# A minibinder against the catalytic subunit of molybdopterin synthase

A tryptophan on a strand, with a loop tyrosine and a short helix nearby, marked this site on the bacterial molybdopterin synthase catalytic subunit. Every structure and every effect on binding described here was computed, and none was measured.

Target sequence: MSVLETYSHISSSPIFISSQAPDIPEMGGFVLFSGIVRNLNEGKKVTHLEYEAYTPMADEMIRGILEDARKKWDLLHANCIHRVGKLEISEIAVIVETGSIHRAEAYESNRYIIDRVKHEVPIWKREFYLDGSSEWSKGCVHESH

Starting binder: ETKKERAIKMFEKVLEFYFKENGLDIEDFDDQIEYIKKNKEEFEEKFPEAFRALVLLLKEIEQ

Modelled complex:
Amino acid sequence: MSVLETYSHISSSPIFISSQAPDIPEMGGFVLFSGIVRNLNEGKKVTHLEYEAYTPMADEMIRGILEDARKKWDLLHANCIHRVGKLEISEIAVIVETGSIHRAEAYESNRYIIDRVKHEVPIWKREFYLDGSSEWSKGCVHESH
Amino acid sequence: ETKKERAIKMFEKVLEFYFKENGLDIEDFDDQIEYIKKNKEEFEEKFPEAFRALVLLLKEIEQ
Repeated sequence: MSVLETYSHISSSPIFISSQAPDIPEMGGFVLFSGIVRNLNEGKKVTHLEYEAYTPMADEMIRGILEDARKKWDLLHANCIHRVGKLEISEIAVIVETGSIHRAEAYESNRYIIDRVKHEVPIWKREFYLDGSSEWSKGCVHESH
Repeated sequence: ETKKERAIKMFEKVLEFYFKENGLDIEDFDDQIEYIKKNKEEFEEKFPEAFRALVLLLKEIEQ
């Protein structure tokens, strides 16, 4: 059996929001985004999700996205972790944290990170429905207008 | 940039990452594809995440 690798940005275990912001005295703005599994999508009842990733590549790409954001907004804190495997309703699929001197940069960078992760990182979602069917999301989350 | 164009870019990046991470000195896209095709069954068995990524990306490209 190969030795299990530890990844900073991809987790096969449940992830949770911390009750405390990072202890960074210069940080005046901290923004947290969490993507949460919903029980309904496009009129169909969802029973659970499954996320798959090309884990070593996904981990490296998330690290690069965070580095780009840190440089662009001079962030004091930036992190992102994405869950893979089977997720039940209300479980957290992704957490993005950003911290900066003032709130504007934290908000802007948080949106930038999640948008790039969803569009560029090799992570796929499979939704399972009450009727027994399932669908993969292709590249990014399906967007109906 | 279209979804198909993004999927093609990601497909190429998946191949580049796989060959680099496994010390396989094959940089040409067509040669990379031929390598995977020759070794498809072993590739799927030993590198299921990479294989699954390529399969899902091909479906996105073919849409």

The 63-residue binder faced the target with its first and third helices. Each candidate was built on the best design so far and compared with it. Substituted residues are always the binder's, and the partners they touched are the target's.

## The flanks of the interface

The first candidate carried p.Lys9Arg, p.Lys20Arg and p.Gln32Arg, at positions without steady target contact. Predicted affinity rose, and all three were kept. Only Arg20 gained a partner, forming a salt bridge with target Glu60, the likeliest source of the gain.

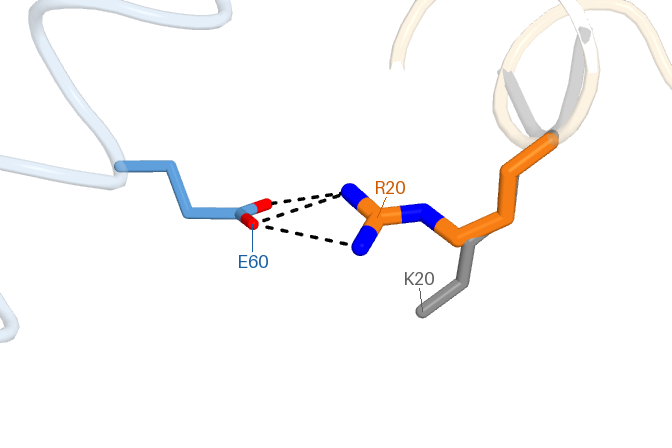
Binder p.Lys20Arg beside target Glu60, with the old side chain gray, the new one orange and the target's residues blue. Here and below, any dashes link polar atoms that lie close in one sampled model; some don't hold up in repeat predictions, and the text doesn't count them.

Next came p.Glu1His, p.Lys13Tyr and p.Leu57Glu. Glu1 had grazed His119, Lys13 had grazed Met57, and Leu57 had rested against Trp124. Computed binding went down sharply, with no reliable placement of the binder. A carboxylate may be unwelcome beside the tryptophan ring.

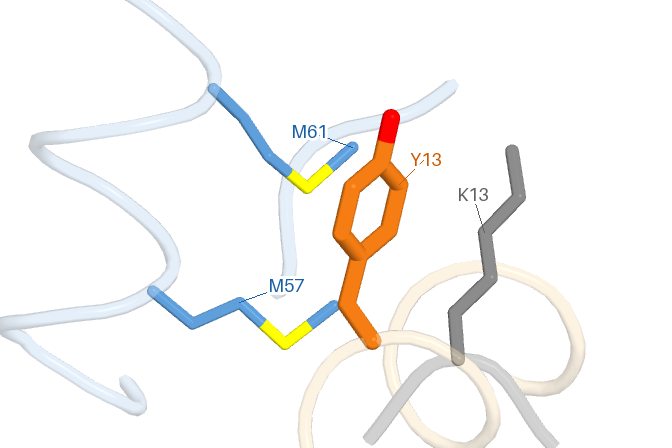
p.Lys13Tyr, overlaid on the earlier design's pose, with target Met57 and Met61.

## Facing target Tyr54 and Trp124

In p.Arg6Lys, p.Glu49Asp and p.Leu56Ala, each side chain shrank. Arg6 had lain against His119 and Leu56 against Trp124 and Trp136, while Glu49 had touched Ala53 and Tyr54 and hydrogen-bonded to Thr55, including its backbone. Predicted affinity was much lower. Asp49 kept only Tyr54, Ala56 kept only Trp124, and Lys6 just brushed His119. Aspartate was probably too short to reach Thr55.

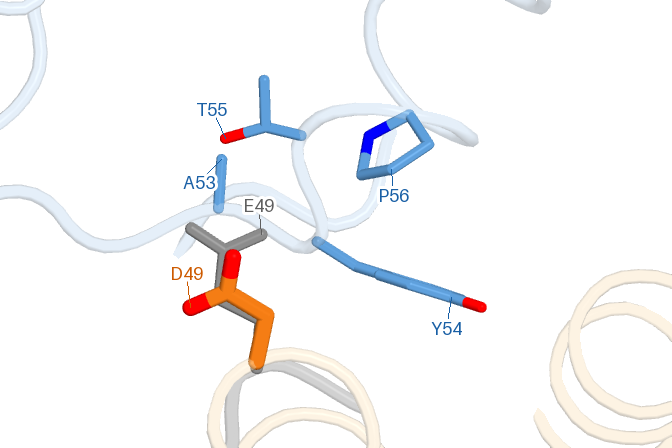
p.Glu49Asp with target Ala53, Tyr54, Thr55 and Pro56.

Another candidate combined p.Met10Ala, p.Tyr18Pro and p.Glu49Tyr. Met10 had nestled against Glu120, Val121, Pro122, Trp124 and Lys138, Tyr18 had skimmed Tyr54, and Glu49 had held Thr55. Predicted affinity fell steeply, and the complex could not be modelled with confidence. Lost packing, a missing carboxylate or a helix-breaking proline could each be responsible.

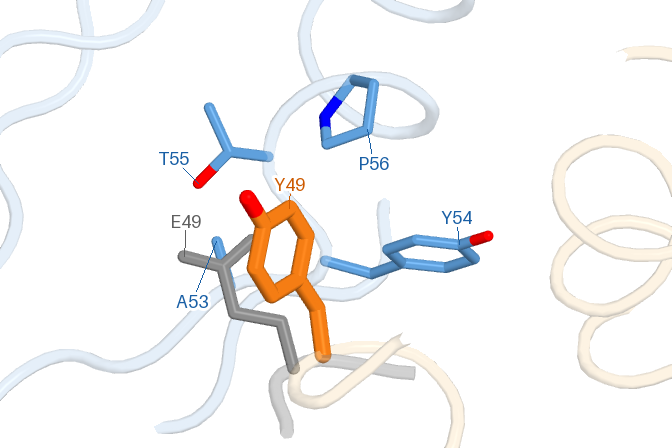
p.Glu49Tyr, overlaid on the earlier design's pose, with target Ala53, Tyr54, Thr55 and Pro56.

With p.Lys13Val, p.Phe17Tyr and p.Ala53Trp, the changes reached Lys13 near Met57, Phe17 against Tyr54, Pro56, Met57 and Glu60, and Ala53 against Trp124. Computed binding went far down, leaving the pose uncertain. A tryptophan may simply not fit where an alanine met the target's ring.

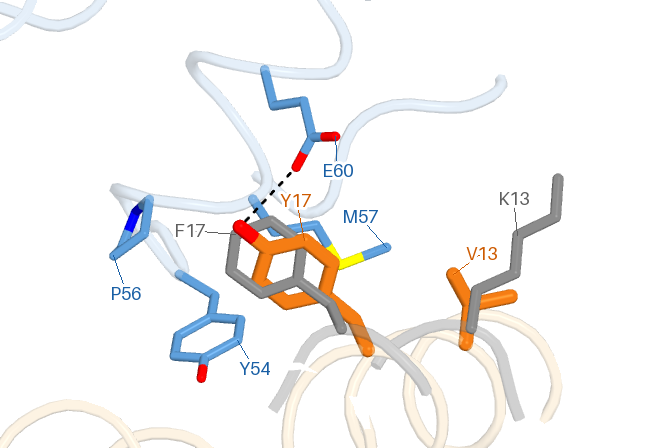
p.Phe17Tyr and p.Lys13Val with target Tyr54, Pro56, Met57 and Glu60.

Then came p.Phe47His, p.Arg52Leu and p.Leu57Ala. Phe47 had no steady partner, Arg52 had a salt bridge with Glu52, and Leu57 leaned on Trp124. Predicted affinity was higher, and this became the best design so far. Leu52 lay against Glu52 and Trp136, Ala57 only grazed Trp124, and His47 made no lasting contact. Covering Trp136 with a nonpolar side chain plausibly outweighed the lost salt bridge, though that substitution was never tested alone.

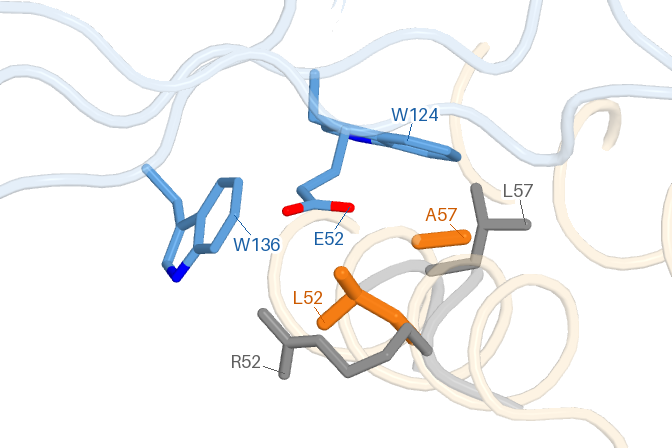
p.Arg52Leu and p.Leu57Ala with target Glu52, Trp124 and Trp136.

## The outer surface and the contact helices

The substitutions p.Lys4Arg, p.Glu16Lys and p.Phe43Val involved residues with no stable target partner. Predicted affinity was essentially unchanged, and they were not kept. The new side chains found no partners either.

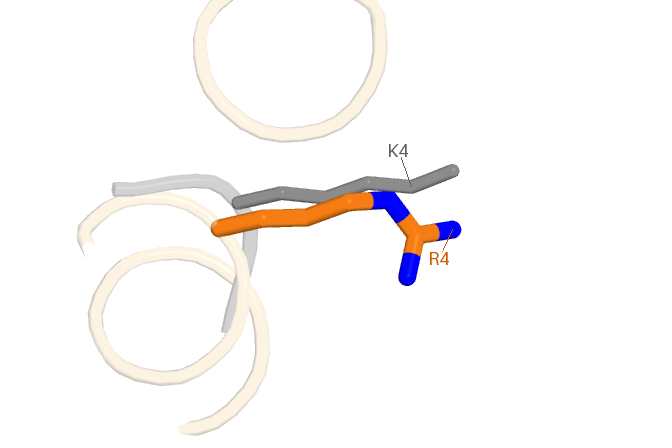
p.Lys4Arg, with no target residue near enough to draw.

On the third helix, p.Glu49Phe, p.Ala50Ile and p.Ala57Phe enlarged the Thr55 partner and the alanines beside Tyr54 and Trp124, respectively. Computed binding went down heavily. Phe49 spread across Glu52, Ala53, Tyr54, Pro122 and Trp124 but could not hydrogen-bond to Thr55. Ile50 stayed against Tyr54, Phe57 made no steady contact, and binder Phe17 lost Glu60. Broader packing apparently could not replace the polar anchor.

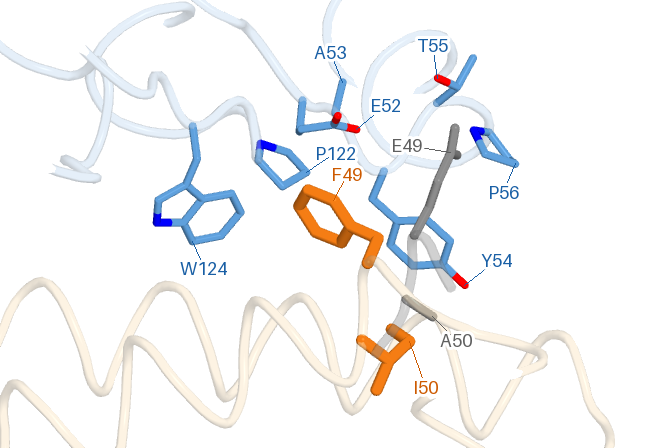
p.Glu49Phe and p.Ala50Ile with target residues including Tyr54, Thr55 and Trp124.

On the first helix, p.Arg6Tyr, p.Phe17Met and p.Arg20Asn replaced the neighbor of His119, the ring against Tyr54 and Met57, and the salt bridge to Glu60. Predicted affinity fell a long way, and no dependable pose emerged. Methionine lacks a flat face and asparagine a charge, either of which might matter.

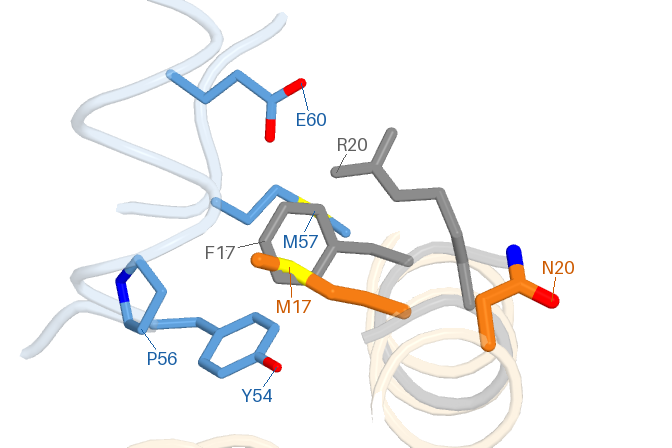
p.Phe17Met and p.Arg20Asn with target Tyr54, Pro56, Met57 and Glu60.

The next candidate held p.Lys13Gln, p.Arg20His and p.Glu60Arg. Lys13 had brushed Met57, Arg20 had paired with target Glu60, and the binder's own Glu60 had hydrogen-bonded to Trp124. Predicted affinity was far lower. Gln13 skimmed Met57 and Met61, His20 had no steady partner, and Arg60 just reached Lys138. Losing both the salt bridge and the hydrogen bond probably explains the drop.

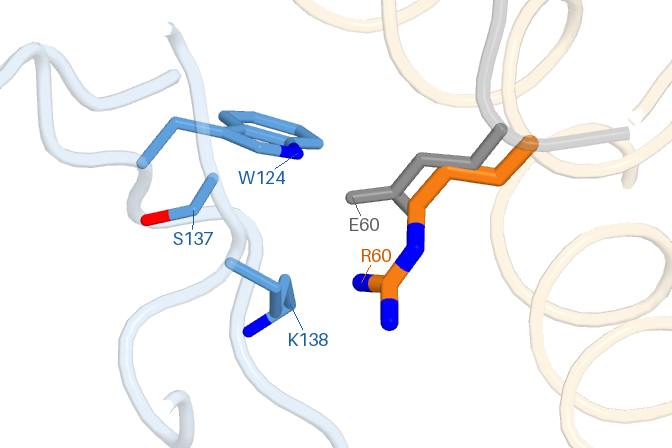
Binder p.Glu60Arg with target Trp124, Ser137 and Lys138.

## The target's Thr55 helix and Pro122 loop

Together, p.Lys13Arg, p.Phe17Ala and p.Glu49Asn altered the light contact with Met57, the ring over Pro56 and the hydrogen bonds to Thr55. Computed binding went down greatly, without a trustworthy pose. Alanine would leave most of the ring's space empty, and asparagine is shorter than glutamate and neutral.

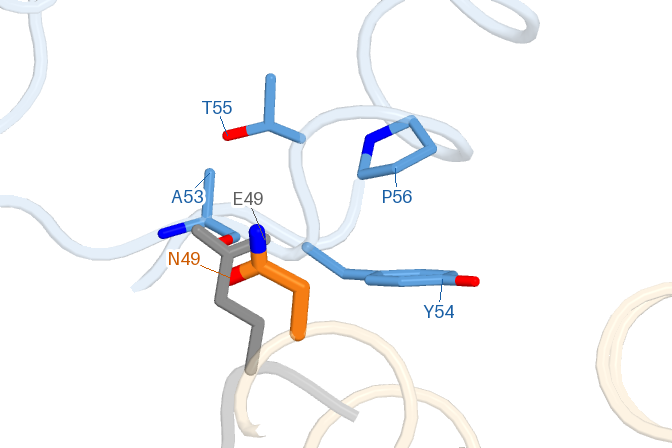
p.Glu49Asn with target Ala53, Tyr54, Thr55 and Pro56.

Another candidate brought p.Met10Leu, p.Phe17Val and p.Glu60Trp, where the old residues had met the Pro122 loop, the Thr55 helix and Trp124, respectively. Predicted affinity fell sharply, and the binder's position was unresolved. Branched side chains may fit poorly where a flexible methionine and a flat ring had been.

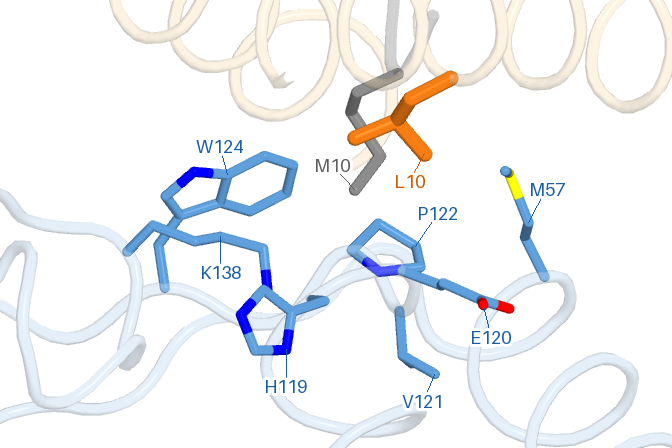
p.Met10Leu with target residues including Glu120, Val121, Pro122 and Trp124.

In p.Phe17Trp, p.Glu49Leu and p.Ala57Glu, the residues replaced had touched Pro56 and its neighbors, bonded to Thr55 and grazed Trp124. Predicted affinity was much lower, with no convincing pose. Leucine offers Thr55 no hydrogen bond, though the larger ring or new charge could also have contributed.

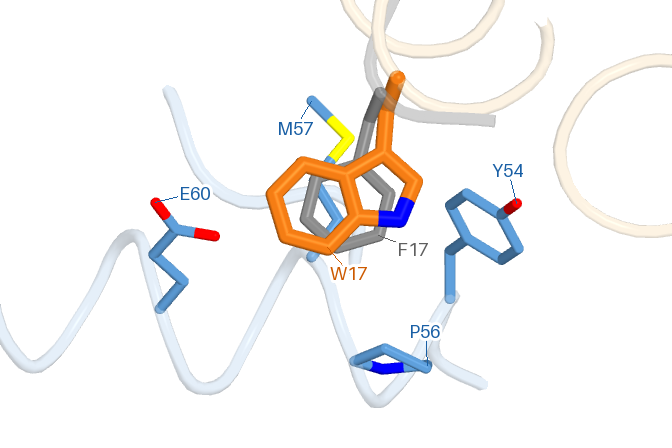
p.Phe17Trp with target Tyr54, Pro56, Met57 and Glu60.

The set p.Met10His, p.Leu56Val and p.Glu60Trp changed three neighbors of Trp124, which had also covered the Pro122 loop and Trp136. Computed binding went down steeply. The binder shifted: His10 hydrogen-bonded to the backbone of His119 and Glu120, Val56 moved to target Glu60 and Met61, and Trp60 met Pro56, Met57 and target Glu60. Binder Glu49 lost Ala53, Tyr54 and the Thr55 backbone. The contacts around Trp124 had probably held the helices in register.

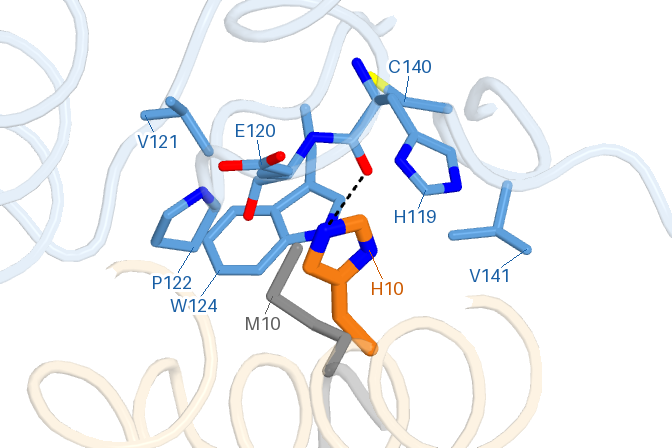
p.Met10His with target residues including His119, Glu120, Pro122 and Trp124.

Next, p.Arg20Met, p.Glu49Ser and p.Ala53Ser replaced the partners of target Glu60, Thr55 and Trp124. Predicted affinity fell markedly. Met20 found no steady contact, both serines only brushed the surface around Tyr54, and binder Met10 exchanged Trp124 for Lys138. Serine at 49 seemed too short to bond with Thr55.

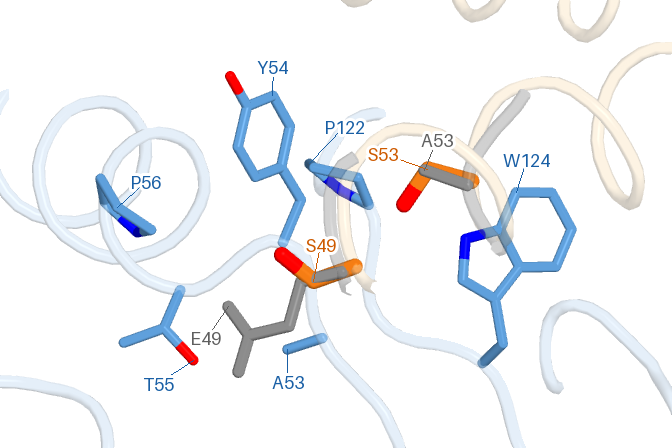
p.Glu49Ser and p.Ala53Ser with target residues including Tyr54, Thr55 and Trp124.

## Along the binder's first helix

For p.Lys4Arg, p.Arg6Ala and p.Tyr18Phe, the old contacts were none, His119 and a light touch on Tyr54, respectively. Computed binding held about level, and the substitutions were dropped. Arg4 remained unpartnered, Phe18 still grazed Tyr54, and Ala6 let go of His119, suggesting that this contact contributed little.

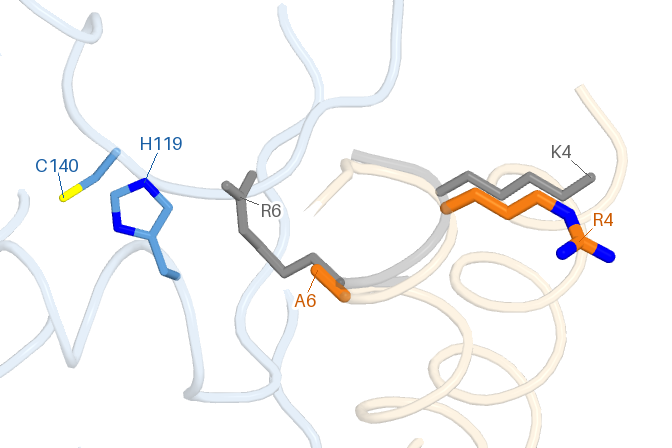
p.Arg6Ala and p.Lys4Arg with target His119 and Cys140.

One candidate joined p.Val14Leu, p.Glu49Lys and p.Leu52Lys. Val14 had sat against Tyr54 and Met57, Glu49 had held Thr55, and Leu52 had covered Glu52 and Trp136. Predicted affinity was far lower. Leu14 added Pro122 and Lys52 formed a salt bridge with Glu52, but Trp136 lost that cover and Lys49 only skimmed Tyr54. The losses presumably outweighed the new contacts.

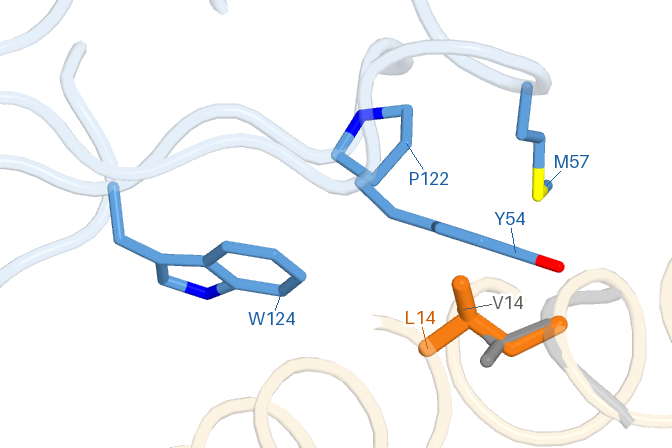
p.Val14Leu with target Tyr54, Met57, Pro122 and Trp124.

With p.Met10Trp, p.Tyr18Arg and p.Ala50Ser, the changes fell on the methionine against the Pro122 loop and two neighbors of Tyr54. Computed binding went far down, and no pose was credible. Crowding at the loop is one possible cause.

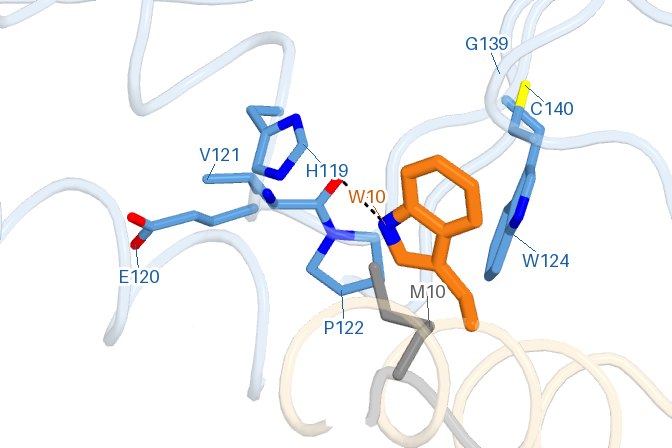
p.Met10Trp with target residues including Glu120, Val121, Pro122 and Trp124.

## What the target wants from a binder

The best design overall carried p.Lys9Arg, p.Lys20Arg, p.Gln32Arg, p.Phe47His, p.Arg52Leu and p.Leu57Ala. Its predicted affinity was higher than the starting binder's, and its interface was modelled with confidence.

Final binder: ETKKERAIRMFEKVLEFYFRENGLDIEDFDDRIEYIKKNKEEFEEKHPEAFLALVLALKEIEQ

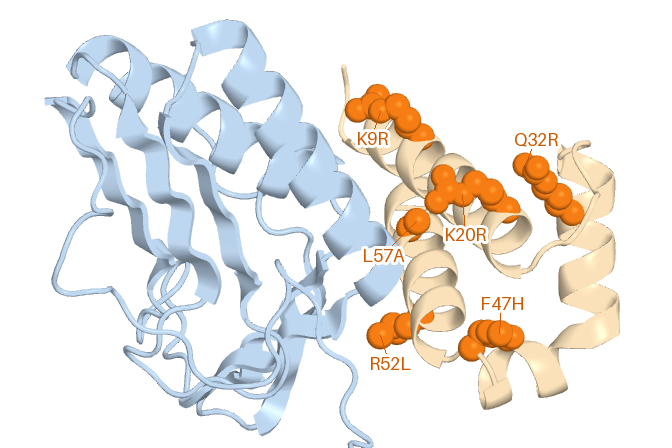
The final complex, with the target pale blue, the binder pale orange and side chains that differ from the start as orange spheres.

Because substitutions came in threes, each preference is an inference. The predictions favored a nonpolar center: binder Met10 against the Pro122 loop, Val14 and Phe17 against Tyr54 and Met57, small alanines at 50 and 53, and leucines at 52 and 56 over Trp136. Around it, they favored binder Glu49 hydrogen-bonded to Thr55, binder Glu60 hydrogen-bonded to Trp124, and Arg20 paired with target Glu60. Binder positions 4, 6, 16 and 43 tolerated some change, and alanine sufficed at 57.

The predictions argued against replacing binder Met10, Phe17 or Glu49, even with similar residues, putting glutamate at 57, or giving up the Thr55 hydrogen bonds for more nonpolar contact.